Notes on an Antibody Fv Against an Anti-Sigma Factor Antagonist

The surface covered by this antibody belongs to an anti-sigma factor antagonist from Bacillaceae, and it mixes greasy patches with polar and charged ones. The binder is an Fv, a heavy-chain and a light-chain variable domain. Structures and outcomes here are computed, not measured: each effect is read from the interface score of a structure prediction model, and no experiment has confirmed any of them.

Target sequence: MNISVKLLQESTRVKGDITGEIDAFTAPILREKLAEINVTENLYIELNLKDVSYMDSTGLGVFVGFYKSVNASNGHLELTGLSSRLKRLFDITGLGEIMDIRTASEEVKIDETV

Starting design: VH: EVQLQQSGPVLVKPGASVKISCKASGYSLAYYYMHWVRQSNGKSLEWIGRIDDLLGLTSYKHNFKDKASLTVDKSSSTAYMELHSLTSEDSAVYYCARGKLSYWGQGTTLTVSS VL: QAVVTQESALTTSPGETVTLTCRSSTGLFASLLLVNWVQEKPDHLFTGLIAGVINRVPGVPARFSGSLIGDKAALTITGAQTEDEAIYFCALRYFVNYVFGGGTKLTVL

Predicted complex (target, then binder):
Amino acid sequence: MNISVKLLQESTRVKGDITGEIDAFTAPILREKLAEINVTENLYIELNLKDVSYMDSTGLGVFVGFYKSVNASNGHLELTGLSSRLKRLFDITGLGEIMDIRTASEEVKIDETV
Amino acid sequence: EVQLQQSGPVLVKPGASVKISCKASGYSLAYYYMHWVRQSNGKSLEWIGRIDDLLGLTSYKHNFKDKASLTVDKSSSTAYMELHSLTSEDSAVYYCARGKLSYWGQGTTLTVSS
Amino acid sequence: QAVVTQESALTTSPGETVTLTCRSSTGLFASLLLVNWVQEKPDHLFTGLIAGVINRVPGVPARFSGSLIGDKAALTITGAQTEDEAIYFCALRYFVNYVFGGGTKLTVL
């Protein structure tokens, strides 16, 4: 029943690492942390969920709400590092093709110096 | 099996409005963005905007924000684009395309002529 | 603001391998994660080929493949066929929208 949210915001990018469990108890903490992001036009936001061990529908709702706010500002939100099990929560509800979600196994290795 | 059927060609005078339809079959319209794109004579393709039916989100390229209005009718599985205050510069072929531009409608030719 | 550049025309022969390229003026890493390739045949017939750099759209022949080569996205046709004569567009996902290249006219003689 714990969550850690580490955010690094640069002028055009935000990288976040989310760790722990996302449920009705921790979801408010996650929501408040994401609200600290100054969402502007052309902001690229990557949230890495590699270390999220559990998520329920309450957690899903936090990400959906955040996605809506980013989309309203013409920003880009990407969720990365998900297990296949966590990805399935999005797929069951039809969100897997609407939101930009990549599992750890689907990551394309793209180097900034390539 | 996936098919996008667009309404037929349109000839209108400057200043008019037109509504172009895109009927989807072979999938649920709720699970993918519908994109709208135009191709002017002798020009590259130009993205206009997108709409999803699941979250009710719309996004427009800046220069189309006051030109286009995107809607969806769930009951008929049909997406619509209304174009306003038409000028001869809006004469083009207009397409609907699903998701990651995987499936395209046949195009709707719009001619704006005095 | 981003400009996407493609070769204007290429010529190949049946059975040859040809590679079409796509480059963004704003750099490729932020925009190339979501690169798509689309084919236009006569009478405005548009067909998606590659969705997201390397993923072929279902039903697209295996001779079509997408890749990254240096700072460019690439579409390779291995063993070109006469029916591959078409115009090929790349579309780069740029935040919520797509930015299209000018298209490459491929001639197969």

Residues are numbered sequentially along each chain. In the starting model, the heavy chain covers a helix face (target V64, Y67, K68, N71) and a nearby loop (target G94, L95, E97, I98). Heavy-chain L55 and L57 lie on the helix, while Y31, Y32 and Y33 line the loop. The light chain reaches target N42, L43, Y44 and H76 through F95, target D100 through a salt bridge from R93, and target I110 through L33 and L68. Each design below changes one or two residues of the parent, the best design so far.

1. The first design joins heavy-chain Y31H + light-chain F29V. Y31, in CDR-H1, packs against target G94; F29, in CDR-L1, has no steady target contact. The design is inferior by the score, by a wide margin, and the parent stays. The model finds no reliable placement for the variant, so there are no new contacts to read. Histidine is smaller and more polar than tyrosine, which may suit the spot less well, but the pair cannot be separated.

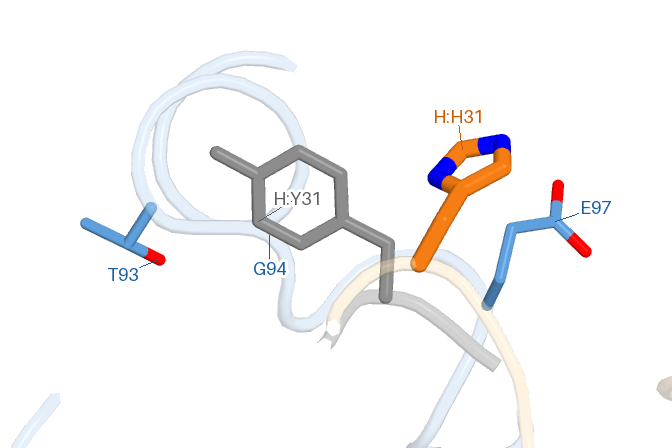
Heavy-chain Y31H laid onto the parent's pose, with the old side chain gray, the new one orange, and target T93, G94 and E97 blue. The close-ups each come from a single predicted structure, whose polar contacts are dashed; the discussion ignores those that don't recur across predictions.

2. Light-chain F29L is tried alone. It trades an aromatic ring for a smaller, still greasy side chain at a position without a steady target contact. In silico it underperforms the parent heavily and is dropped. Again the predicted pose is unreliable. The contacts do not explain so large a loss.

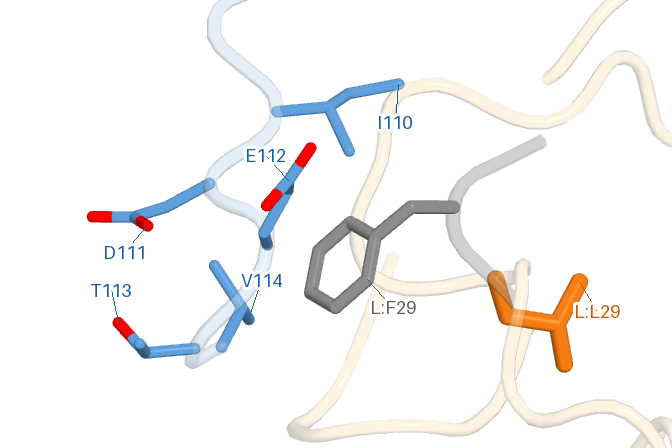
Light-chain F29L laid onto the parent's pose, with target I110, D111, E112, T113 and V114.

3. Next comes heavy-chain Y31F + L55G. Y31F keeps the ring but removes the hydroxyl beside target G94. L55, in CDR-H2, packs on target V64, Y67, K68 and L95, and glycine has no side chain to do so. The prediction puts this design far behind, and the parent is kept. No trustworthy interface emerges. Losing the greasy L55 side chain may contribute, though Y31F changes at the same time.

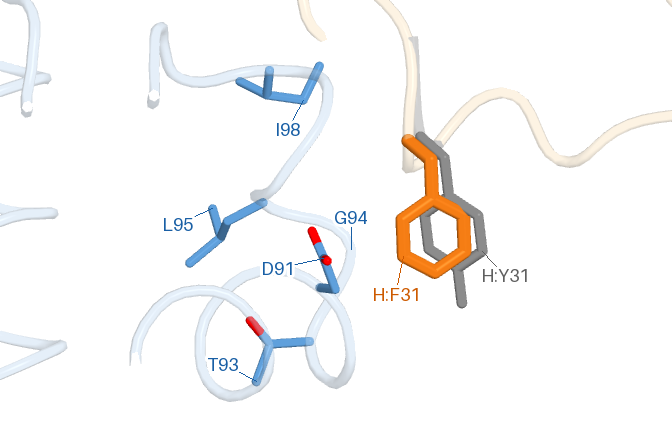
Heavy-chain Y31F laid onto the parent's pose, with target D91, T93, G94, L95 and I98.

4. Heavy-chain D52S + L57N changes two more CDR-H2 positions. D52 packs on target I98, and L57 on target Y67, K68 and N71. This design comes out ahead in the prediction and becomes the new parent. S52 now only grazes I98, and N57 makes slight contact with Y67 and N71; nearby, L55 gains I98 and gives up K68. Taking a charge away from greasy I98 may help, but the two mutations are not tested apart.

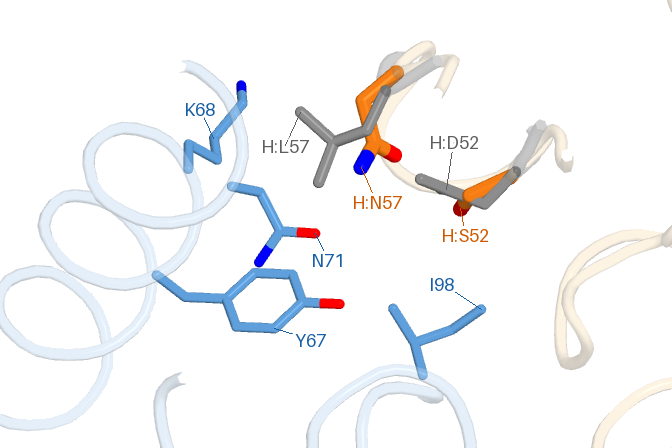
Heavy-chain L57N and D52S, with target Y67, K68, N71 and I98.

5. Light-chain L34Y places a larger, aromatic side chain in CDR-L1, where L34 has no steady target contact. The mutation is expected to help, and it is carried forward. Y34 packs on target H76, E78 and D100 and hydrogen-bonds to E78, while light-chain A30 now packs on target Y44. A likely reason is that tyrosine offers both a ring and a hydroxyl to a polar patch that leucine left unused.

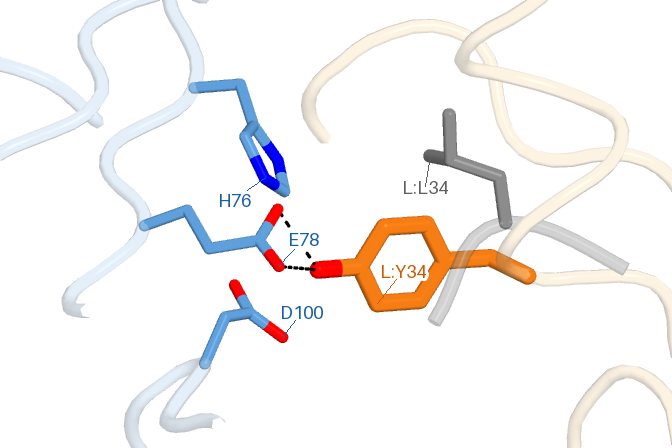
Light-chain L34Y, with target H76, E78 and D100.

6. Heavy-chain Y31L + L55F exchanges ring and aliphatic chain in opposite directions. Y31 still packs on target G94. L55 packs on target Y67, L95 and I98, and its backbone hydrogen-bonds to K68. By the score the design is much inferior, so the parent stands. The model cannot place it with confidence. Phenylalanine is bulkier than leucine and may fit poorly, but leucine at 31 could equally be at fault.

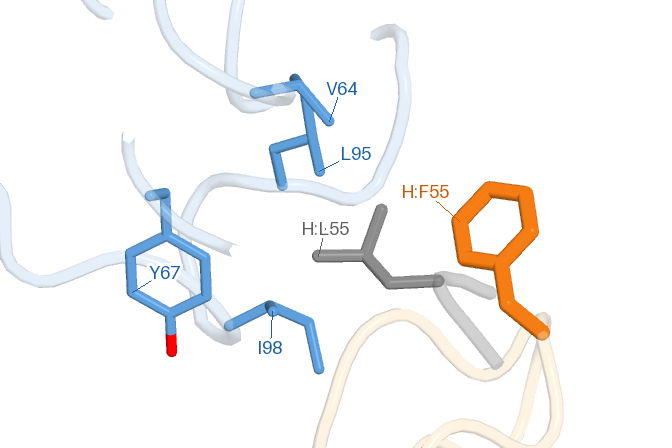
Heavy-chain L55F laid onto the parent's pose, with target V64, Y67, L95 and I98.

7. Heavy-chain N57I + light-chain V96T follows. N57 only brushes target Y67, while V96, in CDR-L3, packs on target N71 and N74. This pair outperforms the parent in silico and replaces it. I57 packs on Y67, K68 and N71; T96 keeps its packing and adds a hydrogen bond to N74. The hydrogen bond to N71 passes from heavy-chain R50 to S59. Greasy bulk at 57 and a hydroxyl beside asparagines both look suitable, with the shares unknown.

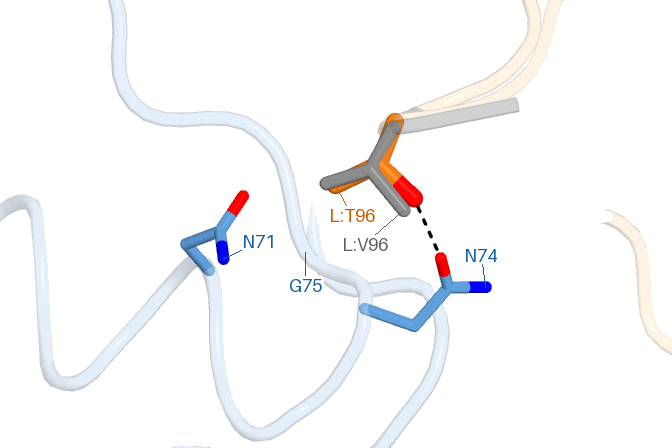
Light-chain V96T, with target N71, N74 and G75.

8. Heavy-chain R50S + I57V trims two neighbors. R50 lightly touches target Y67 and N71; I57 packs on Y67, K68 and N71. The design is expected to hurt, and badly, so neither mutation is kept. S50 has no steady contact and V57 reaches only N71. Also gone are the L55 backbone hydrogen bond to K68, the S59 hydrogen bond to N71, and light-chain I54's packing on K109. The smaller side chains may simply cover too little of the helix.

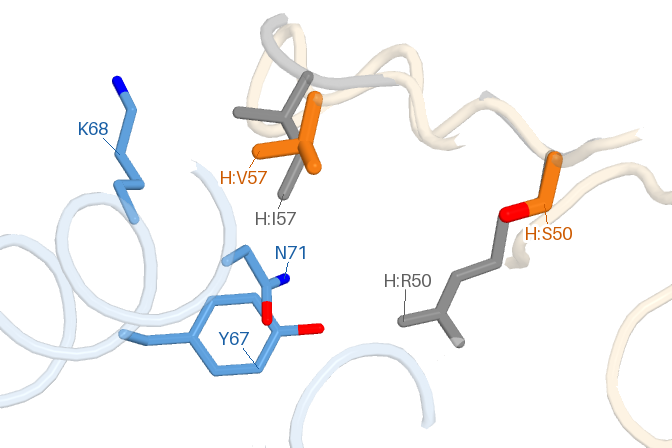
Heavy-chain I57V and R50S, with target Y67, K68 and N71.

9. Heavy-chain S59K + light-chain F95D puts a charge at each of two positions. S59 hydrogen-bonds to target N71, and F95 packs on target N42, L43, Y44 and G75. The result falls far behind in the prediction, and the parent remains. K59 hydrogen-bonds to the backbone of N71 and to N74, yet the whole pose shifts. D95 sits near target E41, and its backbone hydrogen-bonds to N42. Like charges at D95 and E41 are a plausible cost, though S59K may share it.

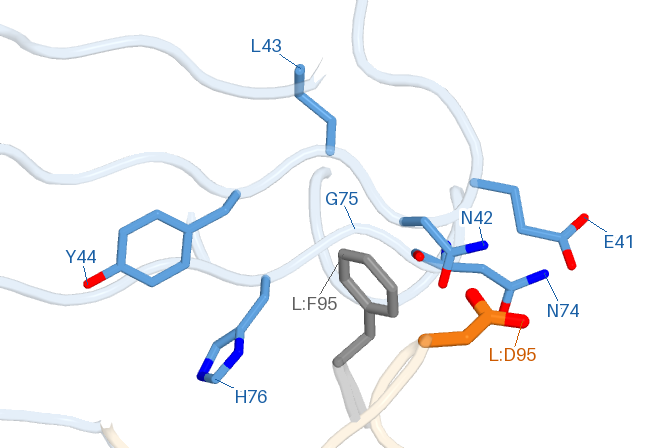
Light-chain F95D, with target E41, N42, L43, Y44, N74, G75 and H76.

10. Heavy-chain Y33F + R50I removes a hydroxyl and a charge. Y33 hydrogen-bonds to target Y67 and packs on I98; R50 makes light contact with Y67 and N71. In silico this design underperforms by a large margin and is set aside. Its pose is too uncertain to interpret. Phenylalanine cannot replace the hydroxyl's hydrogen bond, which may matter, but R50I is a second possible cause.

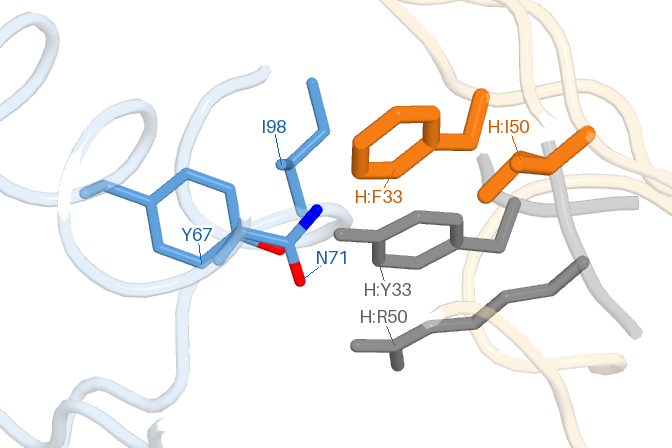
Heavy-chain Y33F and R50I, with target Y67, N71 and I98.

11. Heavy-chain L55Q + K100R alters the CDR-H2 leucine again, along with a CDR-H3 lysine. L55 packs on target Y67, L95 and I98, with its backbone bonded to K68; K100 only grazes target E97. The score ranks the design far below the parent, which is retained. No dependable contacts are predicted. A polar glutamine probably suits this greasy site less well, while K100R keeps the positive charge but cannot be ruled out.

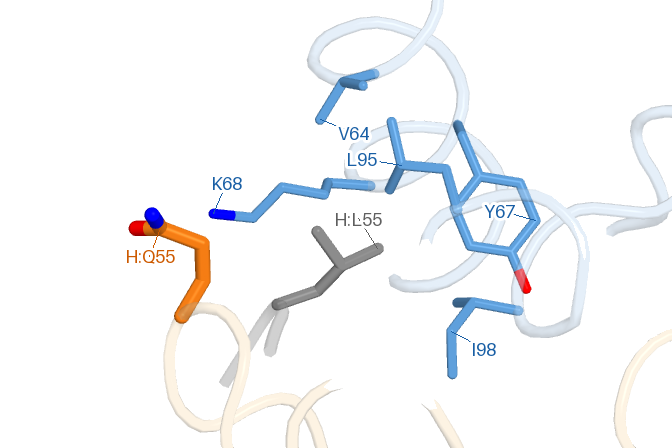
Heavy-chain L55Q laid onto the parent's pose, with target V64, Y67, K68, L95 and I98.

12. Light-chain R93K tests one positive charge against another in CDR-L3, where R93 forms a salt bridge with target D100. The prediction shows no real difference, and the parent keeps R93. K93 holds the salt bridge and adds a hydrogen bond to H76. Y34 gains hydrogen bonds to H76 and R102 but loses its packing on E78; F29 gains I110, and I54 loses K109. The shared charge probably explains the tie.

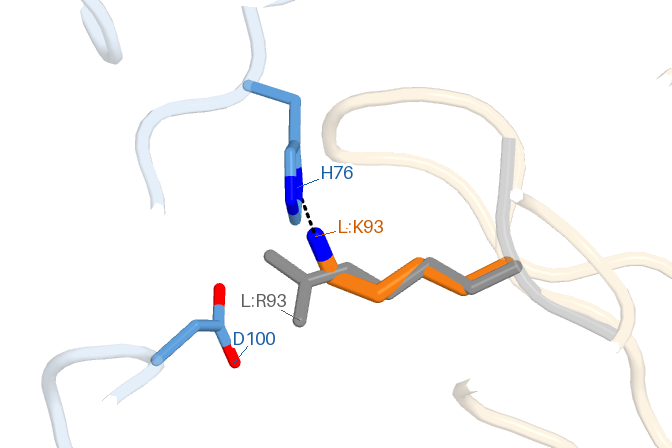
Light-chain R93K, with target H76 and D100.

13. Heavy-chain D53E + light-chain L28A works at the edge. D53 has no steady target contact, and L28 just touches target R13. The score is essentially unchanged, so the parent is not replaced. E53 and A28 both lack steady contacts. R50 gains a hydrogen bond to N71, while T96 loses its packing there. Little was at stake at either position, which fits the flat result.

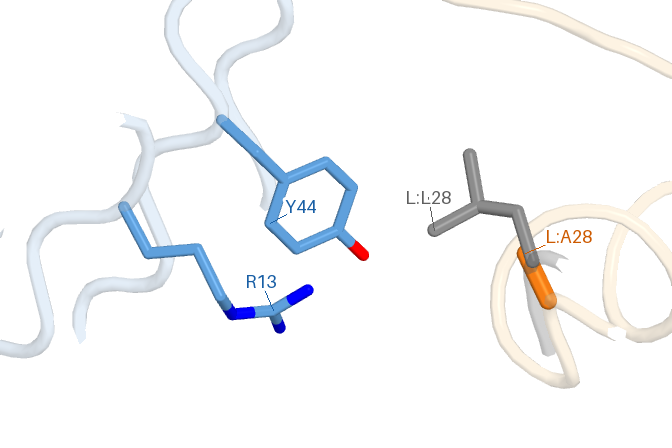
Light-chain L28A, with target R13 and Y44.

14. Heavy-chain Y31H + S52K brings histidine back to 31 and puts a positive charge at 52. Y31 packs on target G94, and S52 barely meets I98. This design is expected to hurt severely, and the parent holds. The model again gives no reliable pose. A charged lysine near greasy I98 may be unwelcome, but Y31H is an equally open explanation.

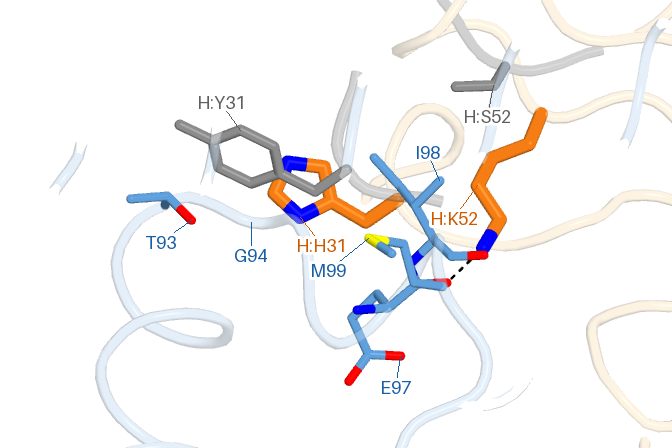
Heavy-chain Y31H and S52K, with target T93, G94, E97, I98 and M99.

15. Heavy-chain S59G + light-chain F95L removes a hydroxyl and a ring. S59 hydrogen-bonds to target N71; F95 packs on target N42, L43, Y44 and G75. The design is plainly inferior by the score, and the parent is kept. G59 has no steady contact. L95 packs on N42, Y44 and H76, with a backbone hydrogen bond to H76, but T96 loses its contacts with N71 and N74. The lost polar contacts may outweigh what L95 keeps.

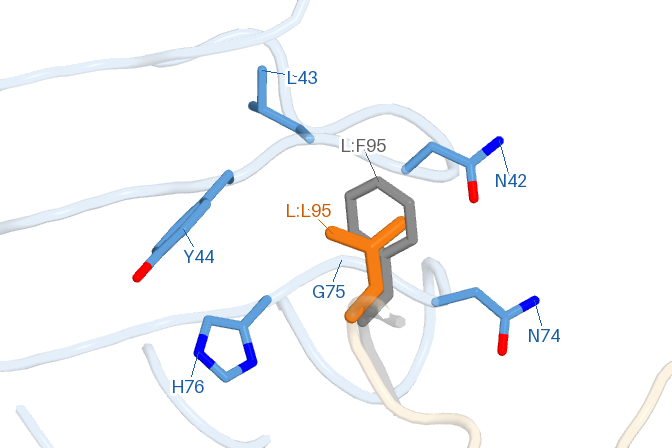
Light-chain F95L, with target N42, L43, Y44, N74, G75 and H76.

The best design is therefore the parent set by design 7. It carries heavy-chain D52S + L57I and light-chain L34Y + V96T, and it is far superior to the starting design by the score.

Best design: VH: EVQLQQSGPVLVKPGASVKISCKASGYSLAYYYMHWVRQSNGKSLEWIGRISDLLGITSYKHNFKDKASLTVDKSSSTAYMELHSLTSEDSAVYYCARGKLSYWGQGTTLTVSS VL: QAVVTQESALTTSPGETVTLTCRSSTGLFASLLYVNWVQEKPDHLFTGLIAGVINRVPGVPARFSGSLIGDKAALTITGAQTEDEAIYFCALRYFTNYVFGGGTKLTVL

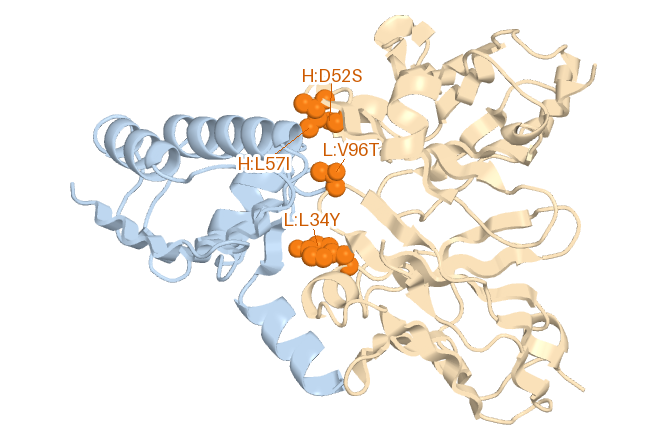
The whole final complex, with the target pale blue, the binder pale orange, and the side chains that differ from the start as orange spheres.

What does this target want from a binder? On the helix and loop around target Y67, L95 and I98, the predictions favor greasy side chains of the right size: leucine at heavy-chain 55 and isoleucine at 57. Glycine, phenylalanine and glutamine at 55 all sit in heavily losing designs, as does valine at 57, but always with a second mutation. Asparagine at 57 appears in an improved design, so that position is not strictly greasy. At 52, small, uncharged serine is favored over aspartate or lysine, with the same caution.

The tyrosines at heavy-chain 31 and 33 are best left alone. Every change there loses heavily, though never in isolation. Serine at 59, which hydrogen-bonds to target N71, and arginine at 50 also look worth keeping, on similarly paired evidence.

On the light chain, the clearest lesson is tyrosine at 34, tested alone, which meets target H76, E78 and D100. Position 93 needs a positive charge for target D100, and arginine and lysine serve about equally. Threonine at 96 suits target N71 and N74. An aromatic at 95 is favored beside target Y44, and an acid there, close to target E41, is best avoided. Phenylalanine at 29 should stay, since leucine alone is predicted to be costly, even though the contacts do not show why.